The binder, a nanobody, covered a patch of strands and adjoining loops on an actinomycete (S)-ureidoglycine aminohydrolase cupin domain-containing protein. This surface mixed aromatic and aliphatic side chains with many acidic ones. All structures and binding changes described here were computed predictions, not observations.

Target sequence: MSDRLLSPDVLAHDLAPLTTLGDAEVGLWGMEPGVDHDTEADEVFVVLAGRGTVEFEDGEVVDLAPGVAVRLRAGERTTWTVTERLRKVYVAR

Starting nanobody: QVQLVESGGALVQPGGSLRLSCAASGFTSNRGLLRWYRQAPGKEREWVAGMIRSGDYTSYEDSVKGRFTISRDDARNTVYLQMNSLKPEDTAVYYCNVLGRGRYWGQGTQVTVSS

A model of the two together, with the target as the first chain:
């Protein structure tokens, strides 16, 4: 397989890492319907599939749907509420 | 601090089975993506299986589908890889990763499939 082609269909193996770019990891992540809490890394993600929300400590709530892009900063505490299995591509360090 | 300890690797004959374990500590989130990787001599580390900790969703590399099963025991904070119908090409050091970013690695456990 070509080094340029990371995946012919990222949703077929949607829990696999894709590559490293400098000190950042590019990969796929997901969450089943439910509620979870996390402390974030320095990250950008784009939602590929699914629905839900992420709420930040300051009370801001971001709706998640395919095409939504979000910037997460290291140390942020978040609450994720997923209503349809969420899949995202992330770049994180 | 995060700690990962893999165990269960052994020498087995082709067609045999093994169950690998990964004991994890220092995690407070159940959002983590659970992954198994392997690295054969002279090859790059490759992803084998993953699961979302909070549910039933799993994904596998094509060459192991139907033979390997990833699972977990949340009470023991442990991840498993059940490996059936083992083949010589499954020979590798197996590593677990519990944060989904490839940042935290255990020491690995050696699986050797040979007659």
């Amino acid at each position: 397989m070509s080094d340029r082609l990371l995946s012919p269909d990222v949703l077929a193996h949607d829990l696999a890492p894709l590559t490293t770019l400098g000190d950042a990891e590019v990969g796929l992540w997901g969450m089943e319907p439910g509620v979870d809490h996390d402390t974030e890394a320095d990250e950008v993600f784009v939602v590929l599939a699914g629905r839900g929300t992420v709420e930040f400590e300051d009370g801001e709530v971001v709706d998640l749907a395919p095409g939504v892009a979000v910037r997460l900063r290291a140390g942020e505490r978040t609450t994720w509420t997923v209503t349809e299995r969420l899949r995202k591509v992330y770049v994180a360090r | 601090q995060v700690q990962l300890v893999e165990s269960g690797g052994a020498l087995v004959q082709p067609g045999g089975s093994l169950r690998l374990s990964c004991a994890a500590s220092g995690f407070t989130s159940n959002r983590g993506l659970l992954r198994w990787y392997r690295q054969a001599p002279g090859k790059e580390r490759e992803w084998v299986a993953g699961m979302i900790r909070s549910g039933d969703y799993t994904s596998y590399e094509d060459s192991v589908k139907g033979r390997f099963t990833i699972s977990r025991d949340d009470a023991r904070n442990t991840v498993y890889l059940q490996m059936n119908s083992l083949k010589p090409e499954d020979t590798a050091v197996y590593y677990c990763n519990v944060l989904g970013r490839g940042r935290y690695w255990g020491q690995g456990t050696q699986v050797t499939v040979s007659s």

Numbering ran sequentially along each chain, without an antibody scheme. Each mutant was built on and compared with the current lead, initially the starting nanobody.

## Mutant 1

M51Y+Y57N, both in CDR2, was predicted to be damaging. Binder M51 had only grazed target L15, whereas Y57 had hydrogen-bonded to target D14 and lain against L15, E32 and R85. The mutant could not be placed reliably. Losing the broad ring or adding bulk at 51 could each have been responsible.

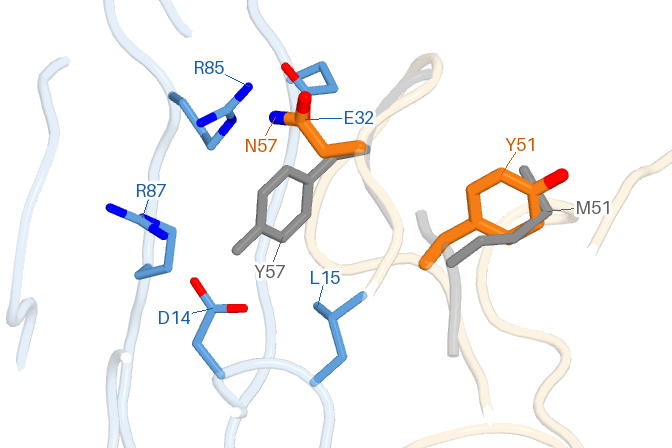
M51Y+Y57N, laid onto the earlier pose near target D14, L15, E32 and R85, with old side chains gray, new ones orange and target residues blue. Throughout, dashed lines are the polar contacts of just the one model drawn; some don't hold up in repeat predictions, and the text doesn't count them.

## Mutant 2

R101G in CDR3 was predicted to be advantageous and became the current lead. The arginine had hardly reached target A41, while glycine formed a main-chain hydrogen bond with target E40, perhaps because the loop could approach more closely. The pose shifted: binder N30 gained hydrogen bonds to target D36, H37 and D38, and binder R35 left L15, P17 and L28.

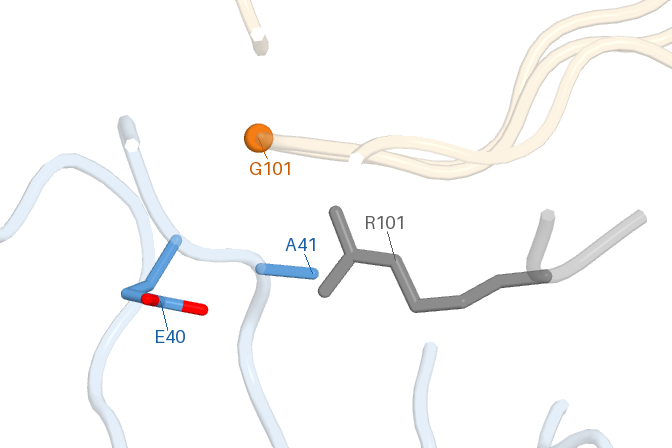
R101G beside target E40 and A41, with the old binder laid onto the new pose.

## Mutant 3

The prediction for R31H in CDR1 was damaging. Histidine kept the backbone hydrogen bonds to target W29 and D38 and reached W80, but lost arginine's salt bridge to D36, hydrogen bond to G30 and contact with target M31. New hydrogen bonds, from histidine to D38 and binder S54 to D36, apparently did not compensate.

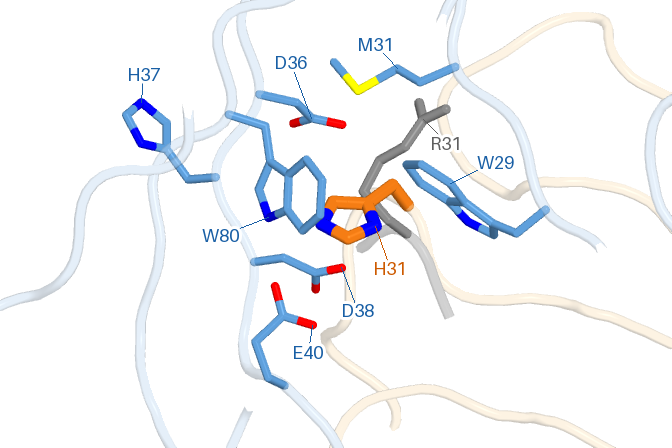
R31H among target W29, M31, D36, D38 and W80.

## Mutant 4

S29G+R31Y in CDR1 was predicted to be damaging. Glycine lacked serine's hydrogen bond to target D38, and tyrosine merely brushed D38 and T39, leaving arginine's site around target W29. Binder N30 lost its bonds to D36 and D38, so the loop seemed to have loosened, though neither change could be singled out.

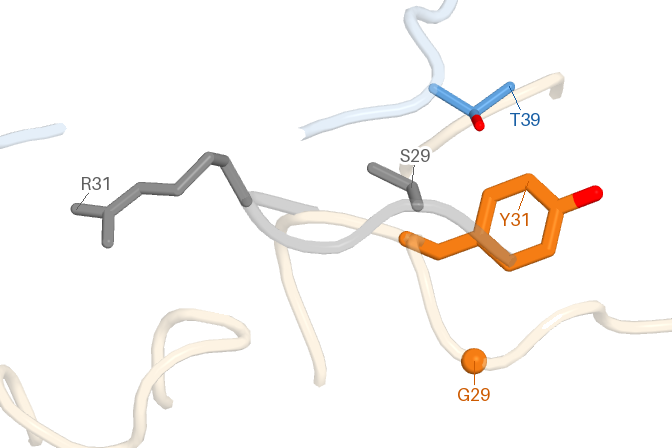
S29G+R31Y near target T39, with the old binder laid onto the new pose.

## Mutant 5

I52P in CDR2 was predicted to be severely damaging. Isoleucine had rested against target L15, and with proline no dependable binding position emerged. Proline may have both removed that hydrophobic contact and distorted the backbone.

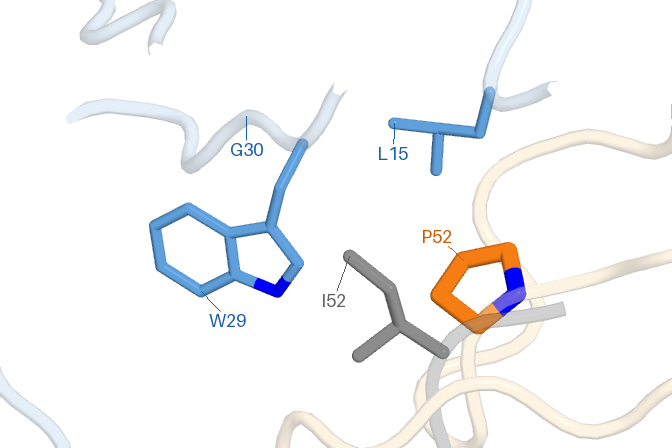
I52P near target L15, W29 and G30.

## Mutant 6

L33I in CDR1 came out as advantageous in the prediction and was carried forward. Both isomers touched target L15, W29 and Y90, so the contacts did not explain the gain. Branching nearer the backbone may have suited this hydrophobic patch better.

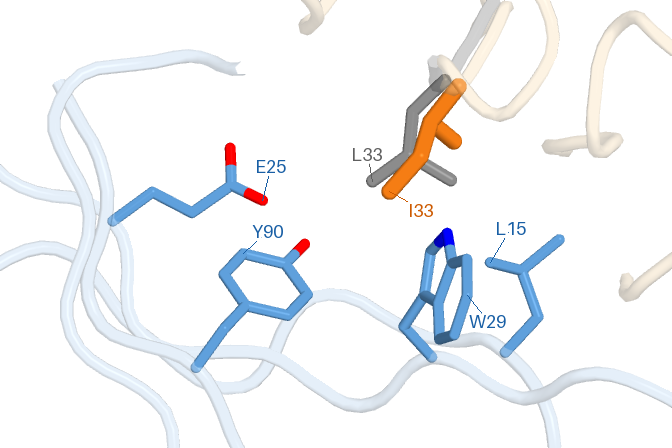
L33I against target L15, W29 and Y90.

## Mutant 7

R31H, now alongside binder I33, was predicted to be severely damaging. Histidine again kept the backbone bonds and reached target W80, but gave up the D36 salt bridge, the G30 hydrogen bond and contact with target M31. This time it made no side-chain hydrogen bond, and binder Y57 left target L15, possibly explaining the larger penalty.

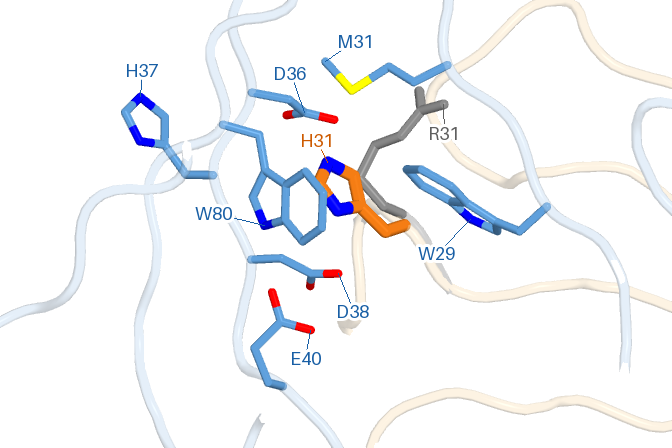
R31H among target W29, M31, D36, D38 and W80.

## Mutant 8

For I52L+R103G, the predicted effect was strongly damaging. Binder I52 had touched target L15 and W29, and R103 in CDR3 had formed a salt bridge with target E25 and a hydrogen bond to the D23 backbone. The mutant's placement was uncertain, and altered shape at 52 could not be separated from the loss of the side chain at 103.

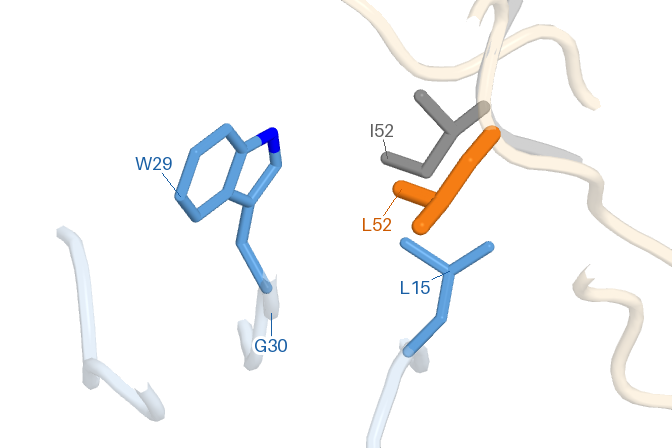
The I52L change, laid onto the earlier pose near target L15, W29 and G30.

## Mutant 9

S29D+R31Q was predicted to be highly damaging. Binder S29 had hydrogen-bonded to target D38 and T39, and R31 had paired with target D36. No trustworthy complex resulted. Adding a negative charge while removing a positive one plausibly disfavored this acidic stretch.

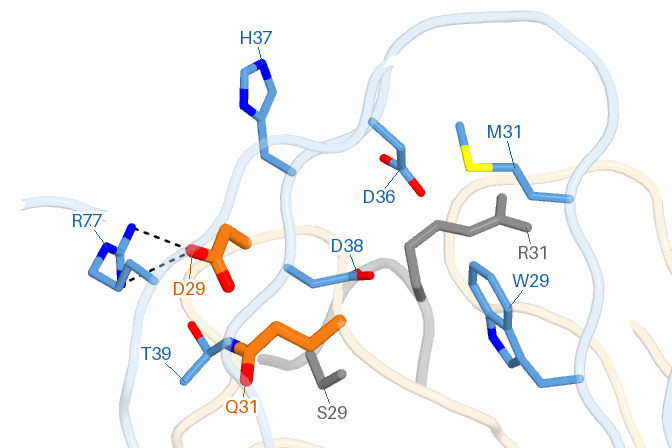
S29D+R31Q near target W29, D36, D38 and T39.

## Mutant 10

L99F in CDR3 was predicted to be severely damaging. Phenylalanine kept leucine's contacts with target Y90 and A92 and added E25, while binder R31 traded its bonds with target G30 and D36 for salt bridges to D38 and E40. The contacts did not clearly explain the penalty, though the larger ring may have disturbed the fit.

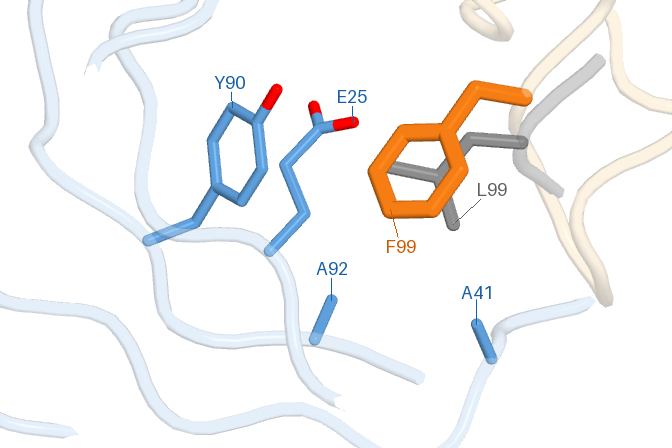
L99F among target E25, A41, Y90 and A92.

## Mutant 11

R31I+Y57I was predicted to be advantageous, and both changes entered the current lead. Binder I31 lost the D36 salt bridge and the bonds to G30 and D38, but kept the backbone bond to target W29 and lay against W29, M31, D36, D38 and now W80. Binder I57 retained contact with target L15, G30, M31 and E32 without tyrosine's hydrogen bonds to E32 and R85. Hydrophobic fit apparently could outweigh these polar bonds, although neither change was tested alone.

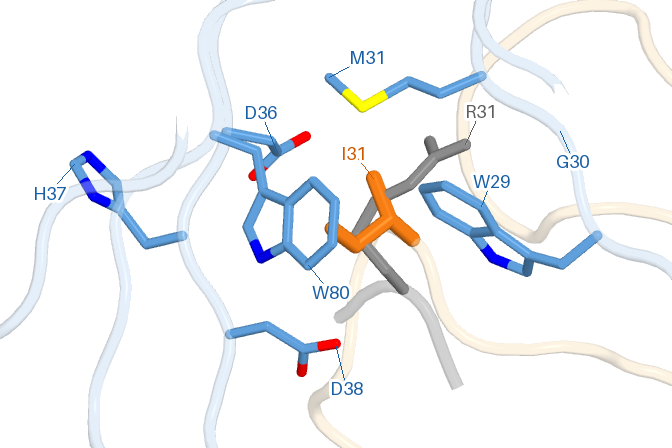
The R31I change among target W29, M31, D36, D38 and W80.

## Mutant 12

I31L+R35E in CDR1 was predicted to be strongly damaging. Binder I31 had nestled by target W29 and W80, and R35 had formed a salt bridge with target E25. The mutant found no convincing placement. Repulsion between glutamates was a likely cause, but leucine may have contributed.

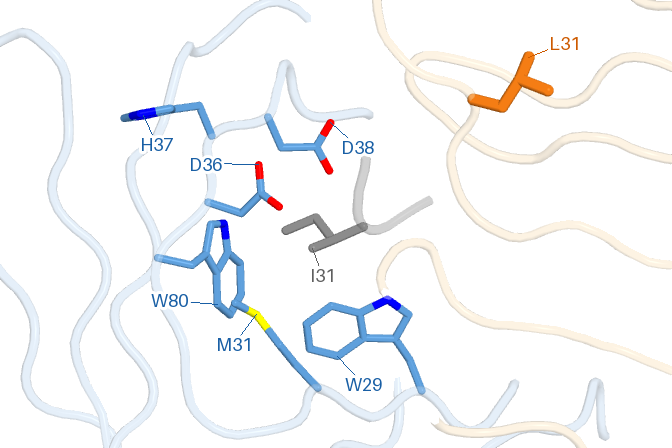
The I31L change, laid onto the earlier pose near target W29, M31, D36, D38 and W80.

## Mutant 13

The prediction for S29L+I52F was severely damaging. Binder S29 had hydrogen-bonded to target D38, and I52 had met target L15 and W29, but the new complex could not be modelled with confidence. Leucine lacked the hydroxyl for that bond, and phenylalanine may have been too bulky.

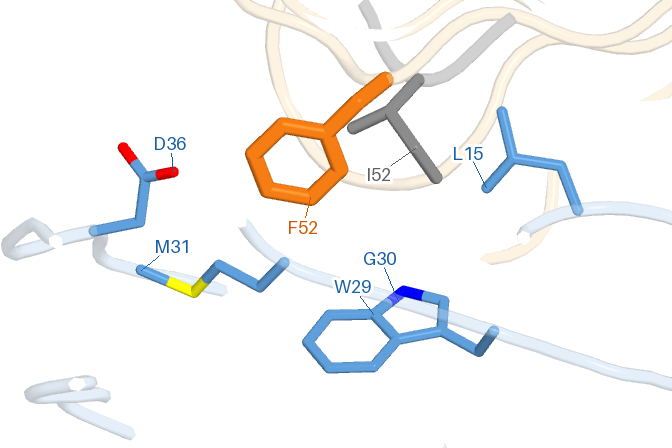
The I52F change near target L15, W29, G30 and M31.

## Mutant 14

I31H was predicted to be tolerated, with little difference, and the current lead kept isoleucine. Histidine lost target M31 but retained W29 and W80, adding hydrogen bonds to D36 and D38. Binder S54 also bonded to D36, while N30 moved from D36 to H37 and D38. These gains may have balanced the lost packing. Histidine had fared worse against arginine in earlier leads, suggesting that its surroundings mattered.

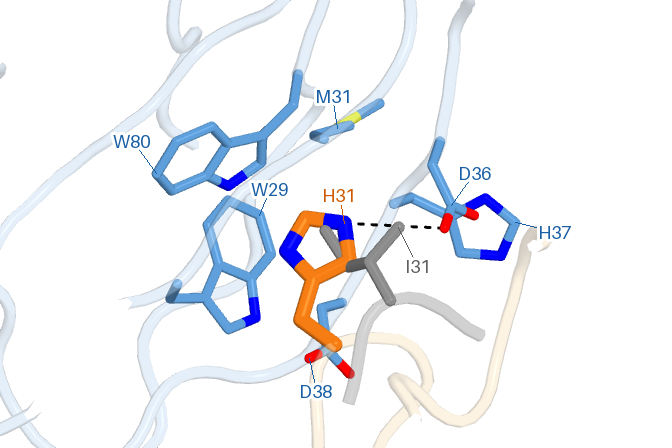
I31H among target W29, M31, D36, D38 and W80.

## Mutant 15

D56S+R103N was predicted to be advantageous and became the current lead. In CDR2, serine kept the backbone bond to target E32 and replaced a close approach of like charges with another hydrogen bond. Binder S54 gained a bond to target D36. N103 scarcely reached target E25, forfeiting arginine's salt bridge. Relief of repulsion was a plausible explanation, though the changes were not separated.

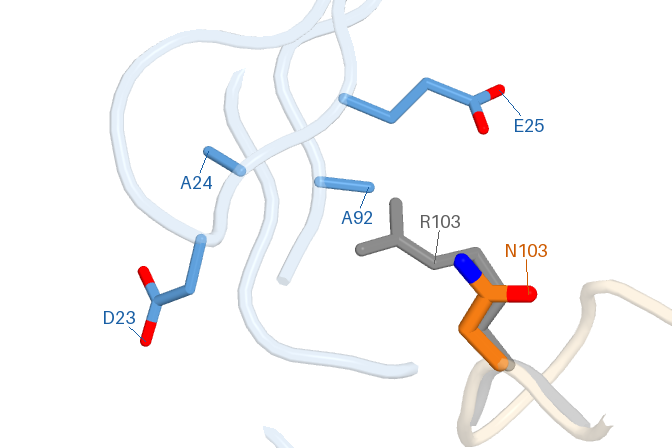
The R103N change near target D23, A24, E25 and A92.

## Mutant 16

I33R was predicted to be damaging. Arginine kept contact with target W29 and Y90 and formed a salt bridge with E43, but lost L15 and came close to positively charged K88. The pose shifted, and binder S29 and N30 lost their bonds to target D38 and D36. The site seemed better suited to a compact hydrophobic residue.

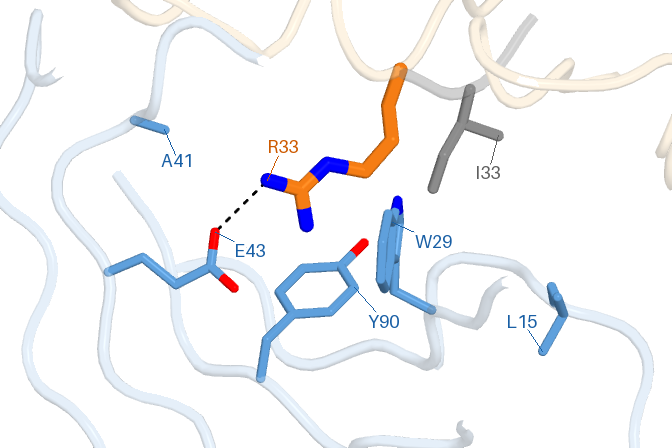
I33R among target L15, W29, E43 and Y90.

## Mutant 17

L99G was predicted to be severely damaging. Leucine had leaned against target Y90, and without it the binder had no reliable placement. Together with L99F, this suggested a need for a medium-sized hydrophobic side chain.

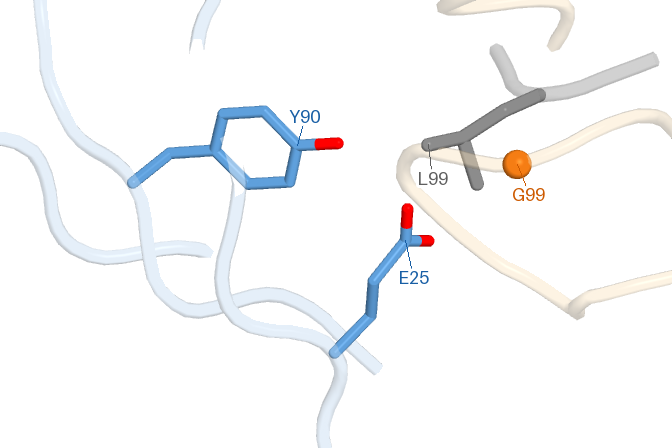
L99G near target E25 and Y90.

## Mutant 18

Restoring arginine with G101R was predicted to be highly damaging. Glycine had only skimmed target T39, E40 and A41, whereas arginine pressed against T39. The added contact did not itself explain the loss, but the result agreed with Mutant 2 and suggested that this loop benefited from a small, flexible residue.

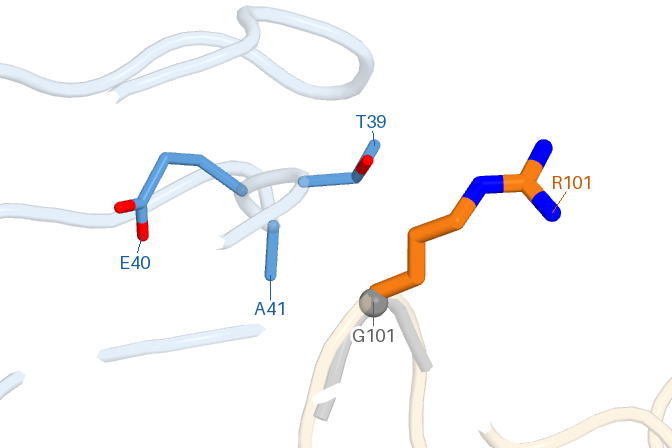
G101R beside target T39, E40 and A41.

## The resulting design

The best design was Mutant 15, carrying R31I+L33I+D56S+Y57I+R101G+R103N. It had a confidently modelled interface and was predicted to bind far better than the starting nanobody.

Final nanobody: QVQLVESGGALVQPGGSLRLSCAASGFTSNIGILRWYRQAPGKEREWVAGMIRSGSITSYEDSVKGRFTISRDDARNTVYLQMNSLKPEDTAVYYCNVLGGGNYWGQGTQVTVSS

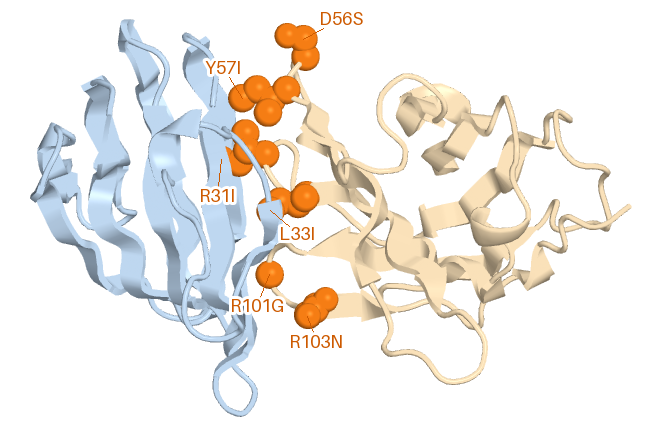
The whole final complex, with the target pale blue, the binder pale orange and side chains differing from the start as orange spheres.

## What the target wanted

The predictions favored aliphatic side chains over the target's hydrophobic residues: binder I33 against L15, W29 and Y90, I52 against L15 and W29, I57 against L15 and M31, and L99 against Y90. At binder 31, facing target W29 and W80, isoleucine and histidine performed similarly in the one direct comparison. Binder W47 covered target A16 and P17 but was never varied.

Along the acidic edge, the favored design used small, neutral hydrogen-bond donors: binder S29 for target D38, N30 and S54 for D36, and S56 for E32. It retained binder R35 opposite target E25, while the salt bridges from 31 and 103 appeared dispensable. Glycine was preferred to arginine at 101.

The predictions argued against proline at binder 52, arginine at 33 or 101, and glycine or phenylalanine at 99. On the weaker evidence of paired changes, they also disfavored other replacements of I52, loss of S29, and acidic residues facing the target's carboxylates.